# Side-chain changes in a nanobody against prefoldin subunit 6

The target was prefoldin subunit 6 from Mamiellaceae, part of a chaperone complex that captures unfolded proteins. The modelled site combined a pair of strands with neighbouring helices, presenting hydrophobic side chains bordered by polar and charged ones.

Target sequence: MGSAFKSMQDKLAVESNDFQALQKDLNRSMSNRQQFVQQYNENDMVFKELEKLEEDANVFKLIGPVLIKQDLVEAKSNVGKRLEFITNETERLDKMVKSLENKQETKHREITELQKKVQALAAQQA

Starting nanobody sequence: QVQLVETGGGLVQAGGSLRLSCAASGRTSSIRYMAWFRQAPGTEREFVALISRGGNTYYADSVKGRFVISRDNDKNMAYLQMNSLKSEDTAIYYCGAVTKGLKTDGEIYISIDYWGQGTQVTVSS

Computed backbone of the complex, before any changes:
């Protein structure tokens, strides 16, 4: 009787710690996703501005102390490839966030059921 | 709208010096970079020098050590000090302004949005 109660309390503590670990993982994944959304917005702006340029526009890229003349078609292609990469990574993170949310929901239900059992045992001993 | 007017062109002997000025007017607070380009007959317009609002400078290899770009943000002026001039420096010199910096992932794409009408520099031997 006392051993069963303590065993259940110990499990509740472990499950609560696991729930908190899932929350940390979820927060990290959502933060990473937000960073990709920001990168997408920046690269999308670049792509749209490059599309507005005339074919003979003088386009340059600054890399540290170096200025490099750019072929406009190549510049558009490179930024377009970055947008595609960012989209793929955001989709991957969306799936990961959904998976973590499902795991957290399941864990929450398990903790709630266990709390009811612990509470019922405590009431029987009183 | 940004308007650019170049001054200071002229005839100069090889080995001499010349100082070009570019006055910007209009929406000058939007100017991120000012630049000098040049064009000789039968050639494409060639990059010479670029300066950021913060004073970072960039030069074509052909003019490094001889030309100095500077700007006065309060007066909306850019300058090109040209020293040790050569006959190859003969060209129409154009002032350019960049109002949009296209930064992504540590790289910056720029394109000249506005041009002046140009000023002739002739270096005689």
């Amino acid at each position: 009787m006392g051993s069963a109660f303590k065993s259940m309390q110990d499990k509740l503590a472990v499950e609560s710690n696991d729930f908190q670990a899932l929350q940390k993982d979820l927060n990290r994944s959502m933060s990473n996703r937000q960073q990709f959304v920001q990168q997408y917005n920046e690269n999308d702006m670049v792509f749209k501005e490059l599309e507005k340029l005339e074919e003979d526009a003088n386009v340059f890229k600054l890399i540290g102390p170096v200025l490099i003349k750019q072929d406009l078609v190549e510049a558009k292609s490179n930024v377009g490839k970055r947008l595609e990469f960012i989209t793929n990574e955001t989709e991957r993170l969306d799936k990961m966030v959904k998976s973590l949310e499902n795991k957290q929901e399941t864990k929450h239900r398990e903790i709630t059921e266990l709390q009811k059992k612990v509470q019922a045992l405590a009431a029987q001993q009183a | 709208q940004v308007q650019l007017v170049e001054t200071g062109g002229g005839l100069v002997q090889a080995g001499g010096s010349l100082r070009l000025s570019c006055a910007a007017s209009g929406r000058t607070s939007s100017i991120r970079y000012m630049a000098w380009f040049r064009q000789a007959p039968g050639t494409e317009r060639e990059f010479v020098a670029l300066i950021s609002r913060g004073g970072n400078t960039y030069y074509a290899d052909s003019v490094k050590g001889r030309f100095v770009i500077s700007r006065d943000n309060d007066k909306n002026m850019a300058y090109l000090q040209m020293n040790s001039l050569k006959s190859e420096d003969t060209a129409i010199y154009y002032c350019g302004a960049v109002t949009k910096g296209l930064k992504t992932d540590g790289e910056i794409y720029i394109s000249i949005d506005y041009w002046g009408q140009g000023t002739q520099v002739t270096v005689s031997s």

All structures were computed, and every binding outcome was a prediction drawn from the modelled interface rather than a measurement. Residues were numbered sequentially along each chain, without an antibody numbering scheme.

In the starting model, the binder's CDR3 loop lay along a target strand, with I108 and I110 forming backbone hydrogen bonds to target L62 and F60. Binder K100 and D105 formed salt bridges with target E49 and R82, while framework residues F37 and F47 covered target F60. Each step was made from, and compared with, the best design so far, called the incumbent.

## Step 1: I112P

With I112P, the nanobody likely ranked above the starting design as a binder. This CDR3 position only grazed target N58, before and after. Nearby, binder V111's predecessor in the loop was not involved: it was S111 that gained contact with target V59, while binder I110 lost its packing against target F60. Proline may have helped by restricting the loop's backbone, but the contacts offered no clear explanation. The change was carried forward.

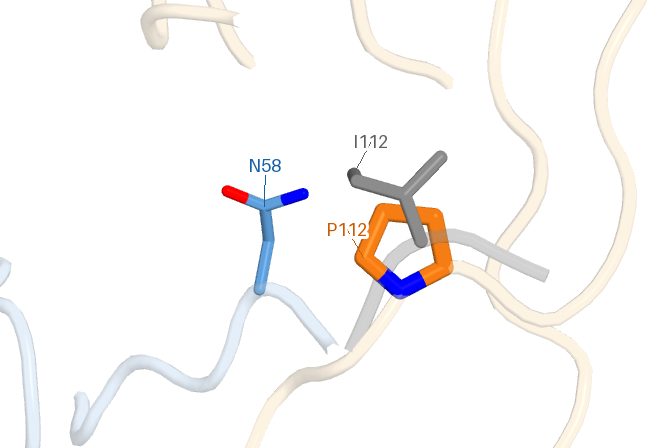
I112P beside target N58, with the old side chain in gray, the new one in orange and the target in blue. Only one of the repeated predictions is pictured each time, with dashes for its possible hydrogen bonds; the text goes by what most predictions agree on, which may be fewer bonds.

## Step 2: Y109W

Y109W produced tighter predicted binding than the incumbent. The CDR3 tyrosine had rested against target V46, K61 and V79. Tryptophan kept those partners and also reached target L50, V59 and A75, suggesting that its larger ring better filled a hydrophobic pocket between the helices and the strand.

Elsewhere, binder L102 gained target M45, and binder I110 shifted from target L62 to L67. Binder Y33 lost its packing against target L62, and binder E107 its salt bridge to target R82. The variant became the incumbent.

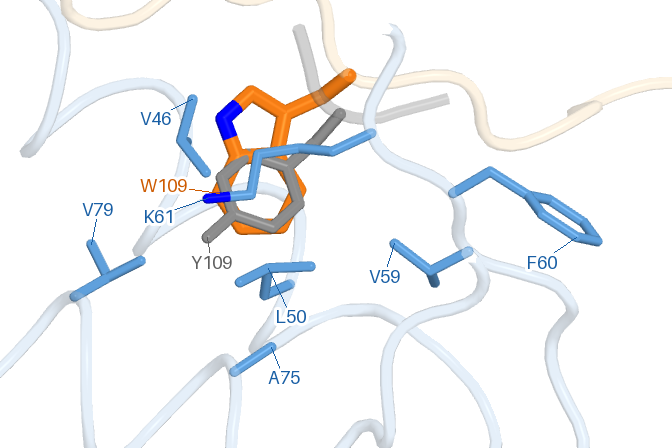
Y109W among target V46, L50, V59, F60, K61, A75 and V79.

## Step 3: E107G

The model indicated that E107G left the interface about as strong as before. The CDR3 glutamate had lain against target K61 and I63 and formed a salt bridge with K61, whereas glycine only brushed K61 and L62. Either that bridge contributed little, or new contacts compensated, such as a hydrogen bond from binder D105 to target N43. The incumbent was retained.

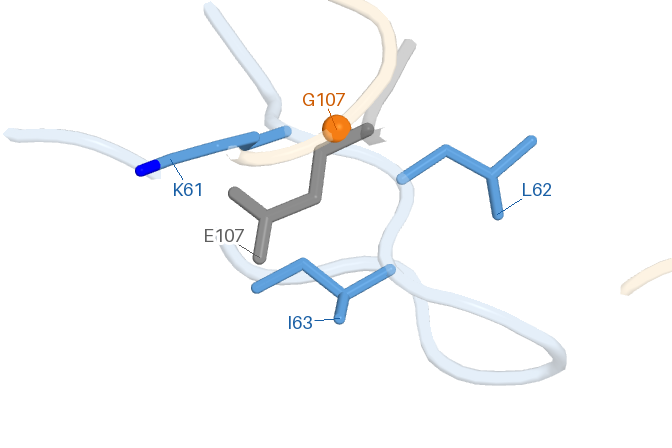
E107G near target K61, L62 and I63.

## Step 4: Y58F+T104S+E107I+S111V

With Y58F+T104S+E107I+S111V in place, predicted binding rose. In CDR2, F58 kept the tyrosine's contacts with target L62 and P65. In CDR3, S104 stayed against target E42 and N43 but lost V46, and I107 still touched target K61 but gave up the salt bridge and the contact with I63. Binder V111 traded serine's hydrogen bond to the target N58 backbone for packing against target L53 and V59, and binder D105 gained a hydrogen bond to target N43.

Valine plausibly suited its nonpolar neighbours, but no single change could be credited. All four were carried forward.

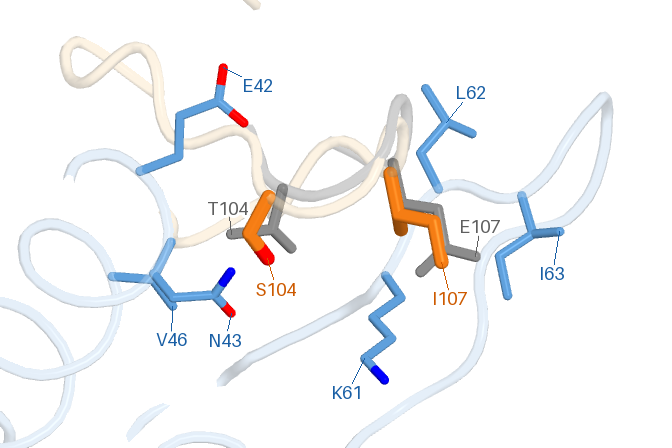
T104S+E107I with target E42, N43, V46, K61, L62 and I63.

## Step 5: Y33F+L50D+L102R+S104Y

With Y33F+L50D+L102R+S104Y, the nanobody was predicted to rank far below the incumbent. No reliable bound arrangement emerged, so the new contacts were unknown. Previously, binder L50 in CDR2 had touched target L67, and binder L102 had covered target M45, V46 and E49. Placing charges on these largely nonpolar patches may have been costly, as may crowding target E42 and N43 with tyrosine. The effects could not be separated, and the set was dropped.

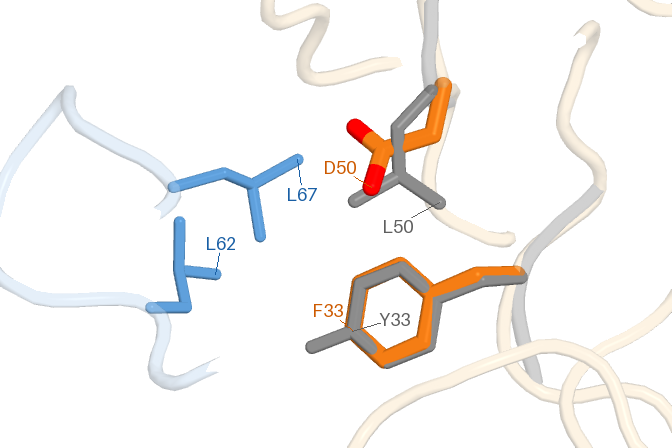
Y33F+L50D laid onto the incumbent's pose, near target L62 and L67.

## Step 6: L102S

L102S produced looser predicted binding than the incumbent. The CDR3 leucine had spanned target M45, V46 and E49, whereas serine reached only V46. Binder K100 also lost its packing against target E49. A small polar side chain probably left too much of this helix face uncovered, and leucine was kept.

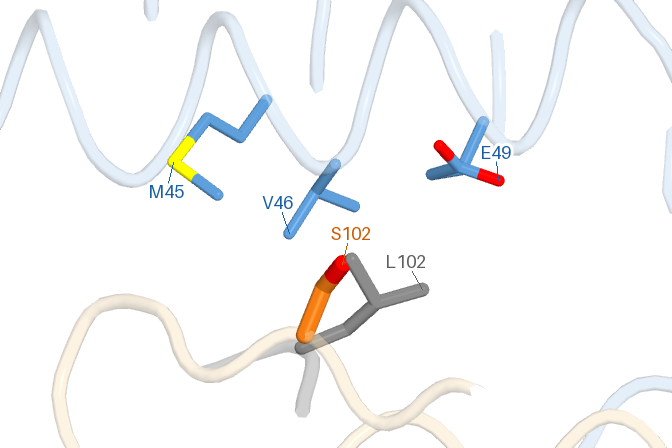
L102S against target M45, V46 and E49.

## Step 7: L50I+S104D+I110F+P112T

According to the model, L50I+S104D+I110F+P112T greatly weakened the interface. The variant could not be placed on the target with confidence. In the incumbent, binder L50 and I110 both touched target L67, and I110 paired with the backbone of target F60. A bulkier residue at 110, the loss of the nearby proline, or an aspartate beside target E42 might each have contributed. None of the changes was kept.

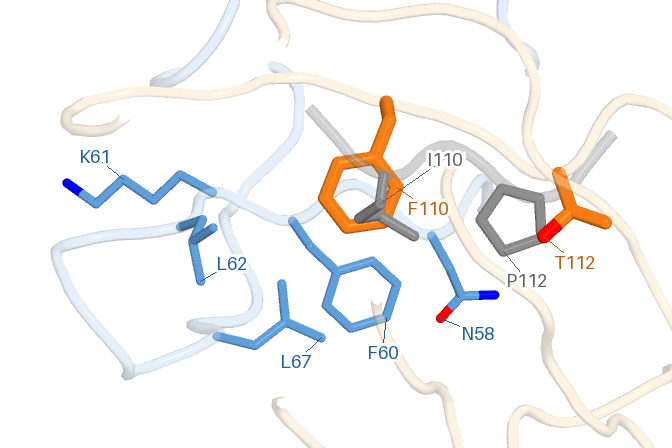
I110F+P112T with target N58, F60, K61, L62 and L67.

## Step 8: W109V

With W109V in place, predicted binding fell sharply. Tryptophan had occupied the pocket lined by target V46, L50, V59, K61, A75 and V79, and the valine variant yielded no dependable complex. Valine is hydrophobic but short, so the pocket appeared to require reach as well as nonpolar character. The incumbent stood.

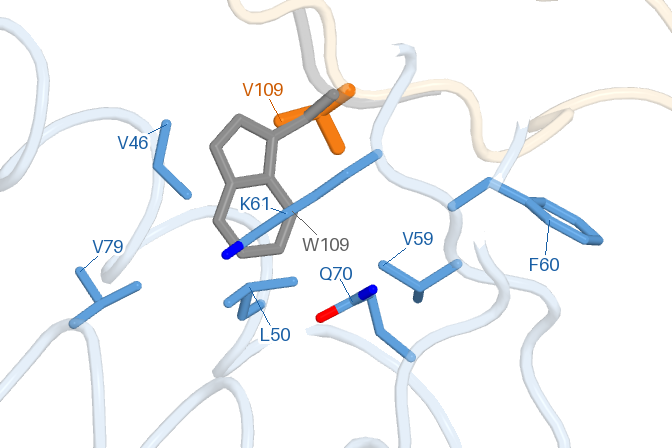
W109V laid onto the incumbent's pose, among target V46, L50, V59, K61 and V79.

## Step 9: F58E+K100N+K103F+I108M

With F58E+K100N+K103F+I108M, the nanobody likely ranked far below the incumbent as a binder. Its position on the target was left uncertain. The set put a charge where binder F58 had met target L62 and P65, and removed the lysine that paired with target E49. Binder K103 had only skimmed target E42 and V46, while I108 had bonded to target L62 through its backbone. The first two changes seemed the likelier causes, though neither was tested alone, and the set was discarded.

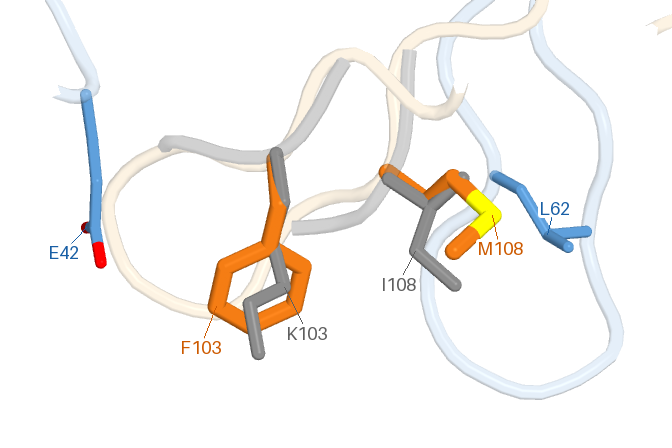
K103F+I108M near target E42 and L62.

## Step 10: D105E

D105E produced predicted binding equivalent to the incumbent's. Glutamate preserved this CDR3 position's hydrogen bond to target N43 and salt bridge to R82, adding contact with target Q39 and a backbone hydrogen bond to E42. Either acid apparently met the site's needs, since the extra contacts brought no clear gain. Aspartate stayed.

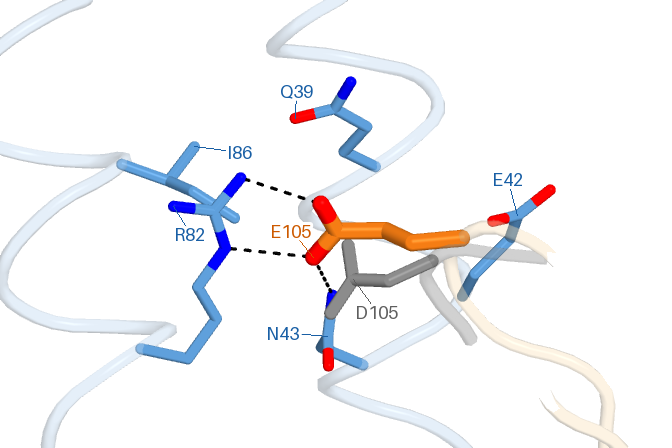
D105E with target Q39, E42, N43, R82 and I86.

## Step 11: Y33R+S104K+D105E+I107R

The model indicated that Y33R+S104K+D105E+I107R weakened the interface severely. It gave no trustworthy placement from which to read contacts. D105E alone had been neutral, which pointed to the added positive charges or to the combination. Arginine at binder position 107 might have repelled target K61, and lysine at 104 might have been too long for the space beside target E42 and N43. The incumbent was unchanged.

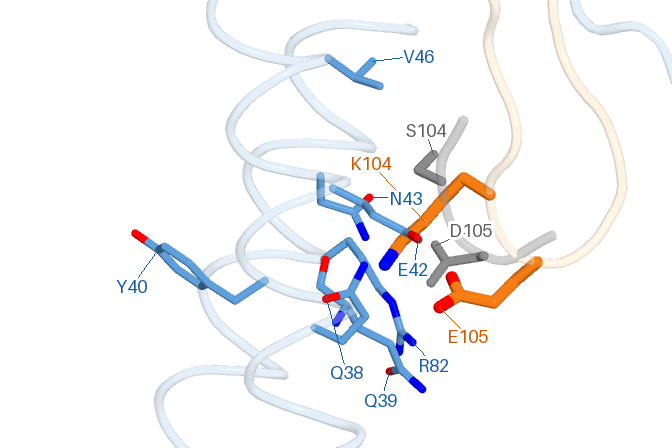
S104K+D105E laid onto the incumbent's pose, near target Q39, E42, N43, V46 and R82.

## Step 12: L102W

With L102W in place, predicted binding stayed level. Tryptophan kept contact with target E49 but exchanged target M45 and V46 for L50 and L53, farther along the surface. Together with the serine result, this suggested that the position needed hydrophobic bulk but allowed some freedom in where it lay. Leucine was retained.

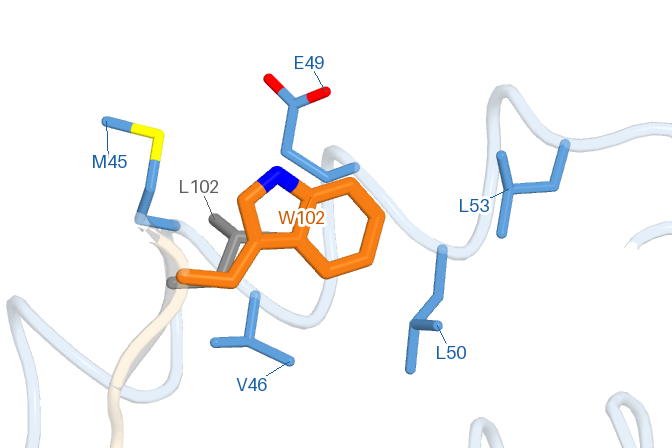
L102W along target M45, V46, E49, L50 and L53.

## Step 13: L50F

With L50F in CDR2, the nanobody likely ranked alongside the incumbent as a binder. Phenylalanine kept the contact with target L67 and added target F60. Binder I108 and I110 gained packing against target L62, but binder F58 lost target P65 and I110 lost target L67. The larger ring seemed to redistribute contacts without net benefit, and it was not adopted.

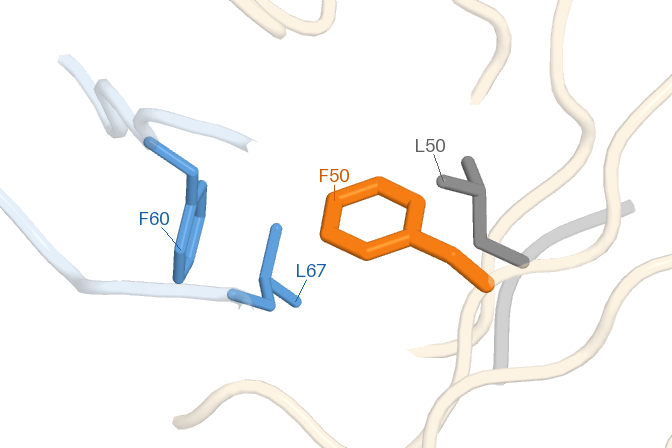
Binder change L50F beside target F60 and L67.

## Step 14: W109Y

W109Y produced looser modelled binding than the incumbent. Restoring tyrosine preserved contact with target V46, K61 and V79 but gave up target L50, V59 and A75. Binder D105 also lost its hydrogen bond to target N43, while binder S104 gained one. The result mirrored step 2 in a different background and supported the pocket-filling explanation. Tryptophan stayed.

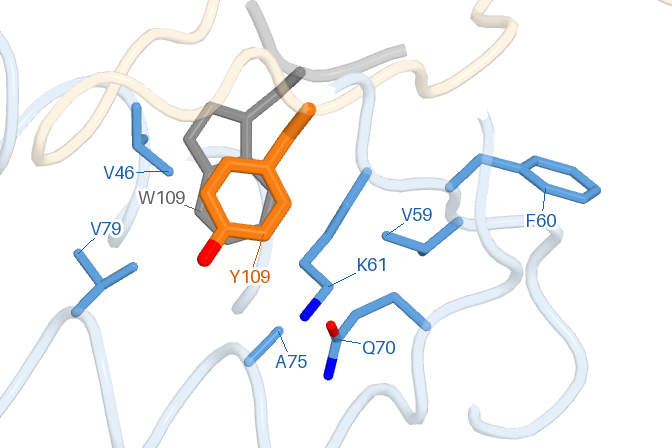
W109Y among target V46, V59, K61, A75 and V79.

## Step 15: D105Y

According to the model, D105Y weakened the interface. Tyrosine lay against target N43, R82 and I86 and formed a hydrogen bond to Q39, but aspartate's salt bridge to R82 and hydrogen bond to N43 were gone. Since glutamate had been tolerated, negative charge probably mattered more here than added surface. The change was rejected.

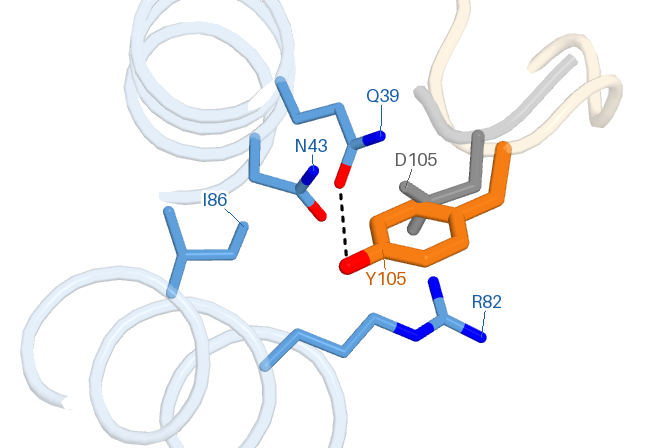
D105Y with target Q39, N43, R82 and I86.

## Step 16: Y33R

With Y33R in place, predicted binding held level. The CDR1 tyrosine had made only glancing contact with target L62, and arginine found no lasting partner. The position appeared peripheral, so this change alone was unlikely to explain step 11. The incumbent was retained.

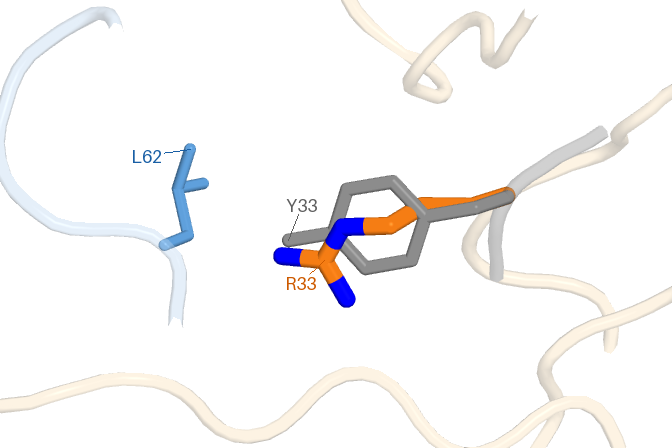
Y33R near target L62.

## The final design: Y58F+T104S+E107I+Y109W+S111V+I112P

The best design was the one reached in step 4, which included the changes from steps 1 and 2. It was predicted to bind far better than the starting nanobody, and its interface was modelled with moderate confidence.

Final sequence: QVQLVETGGGLVQAGGSLRLSCAASGRTSSIRYMAWFRQAPGTEREFVALISRGGNTFYADSVKGRFVISRDNDKNMAYLQMNSLKSEDTAIYYCGAVTKGLKSDGIIWIVPDYWGQGTQVTVSS

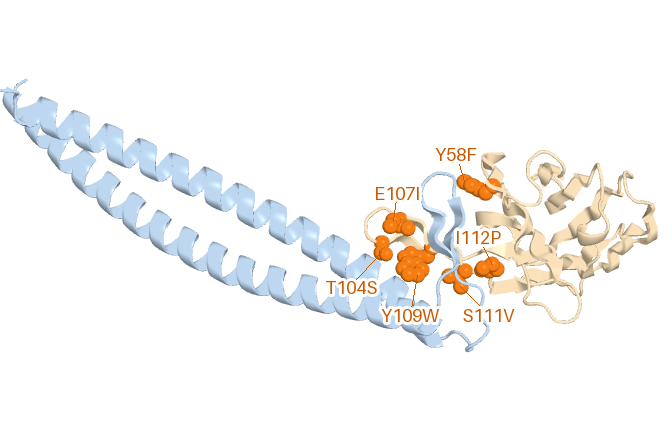
The final complex, with the target in pale blue, the binder in pale orange and side chains that differ from the start as orange spheres.

## What the predictions favored

The predictions favored a CDR3 that paired its backbone, at positions 108 and 110, with target L62 and F60 while filling the adjacent pocket from position 109. Tryptophan served best there, tyrosine less well and valine very poorly. Binder position 102 preferred a sizeable hydrophobic residue, leucine or tryptophan, and position 105 an acid facing target R82. Proline was favored over isoleucine at 112, whereas F58, S104, I107 and V111 were supported only as a group.

Around this core, binder F37, F47, L50 and F58 covered the patch formed by target F60, L62, P65 and L67. Binder K100 and E44 formed salt bridges with target E49 and K69, although their individual value was untested. Binder positions 33 and 107 each tolerated a very different side chain, and position 50 accepted phenylalanine.

The predictions argued against shrinking binder residues 109 or 102 and against replacing the acid at 105 with an aromatic ring. Less directly, because the evidence came from combined changes, they also argued against placing charges on the hydrophobic patch or adding long basic side chains at 104 and 107.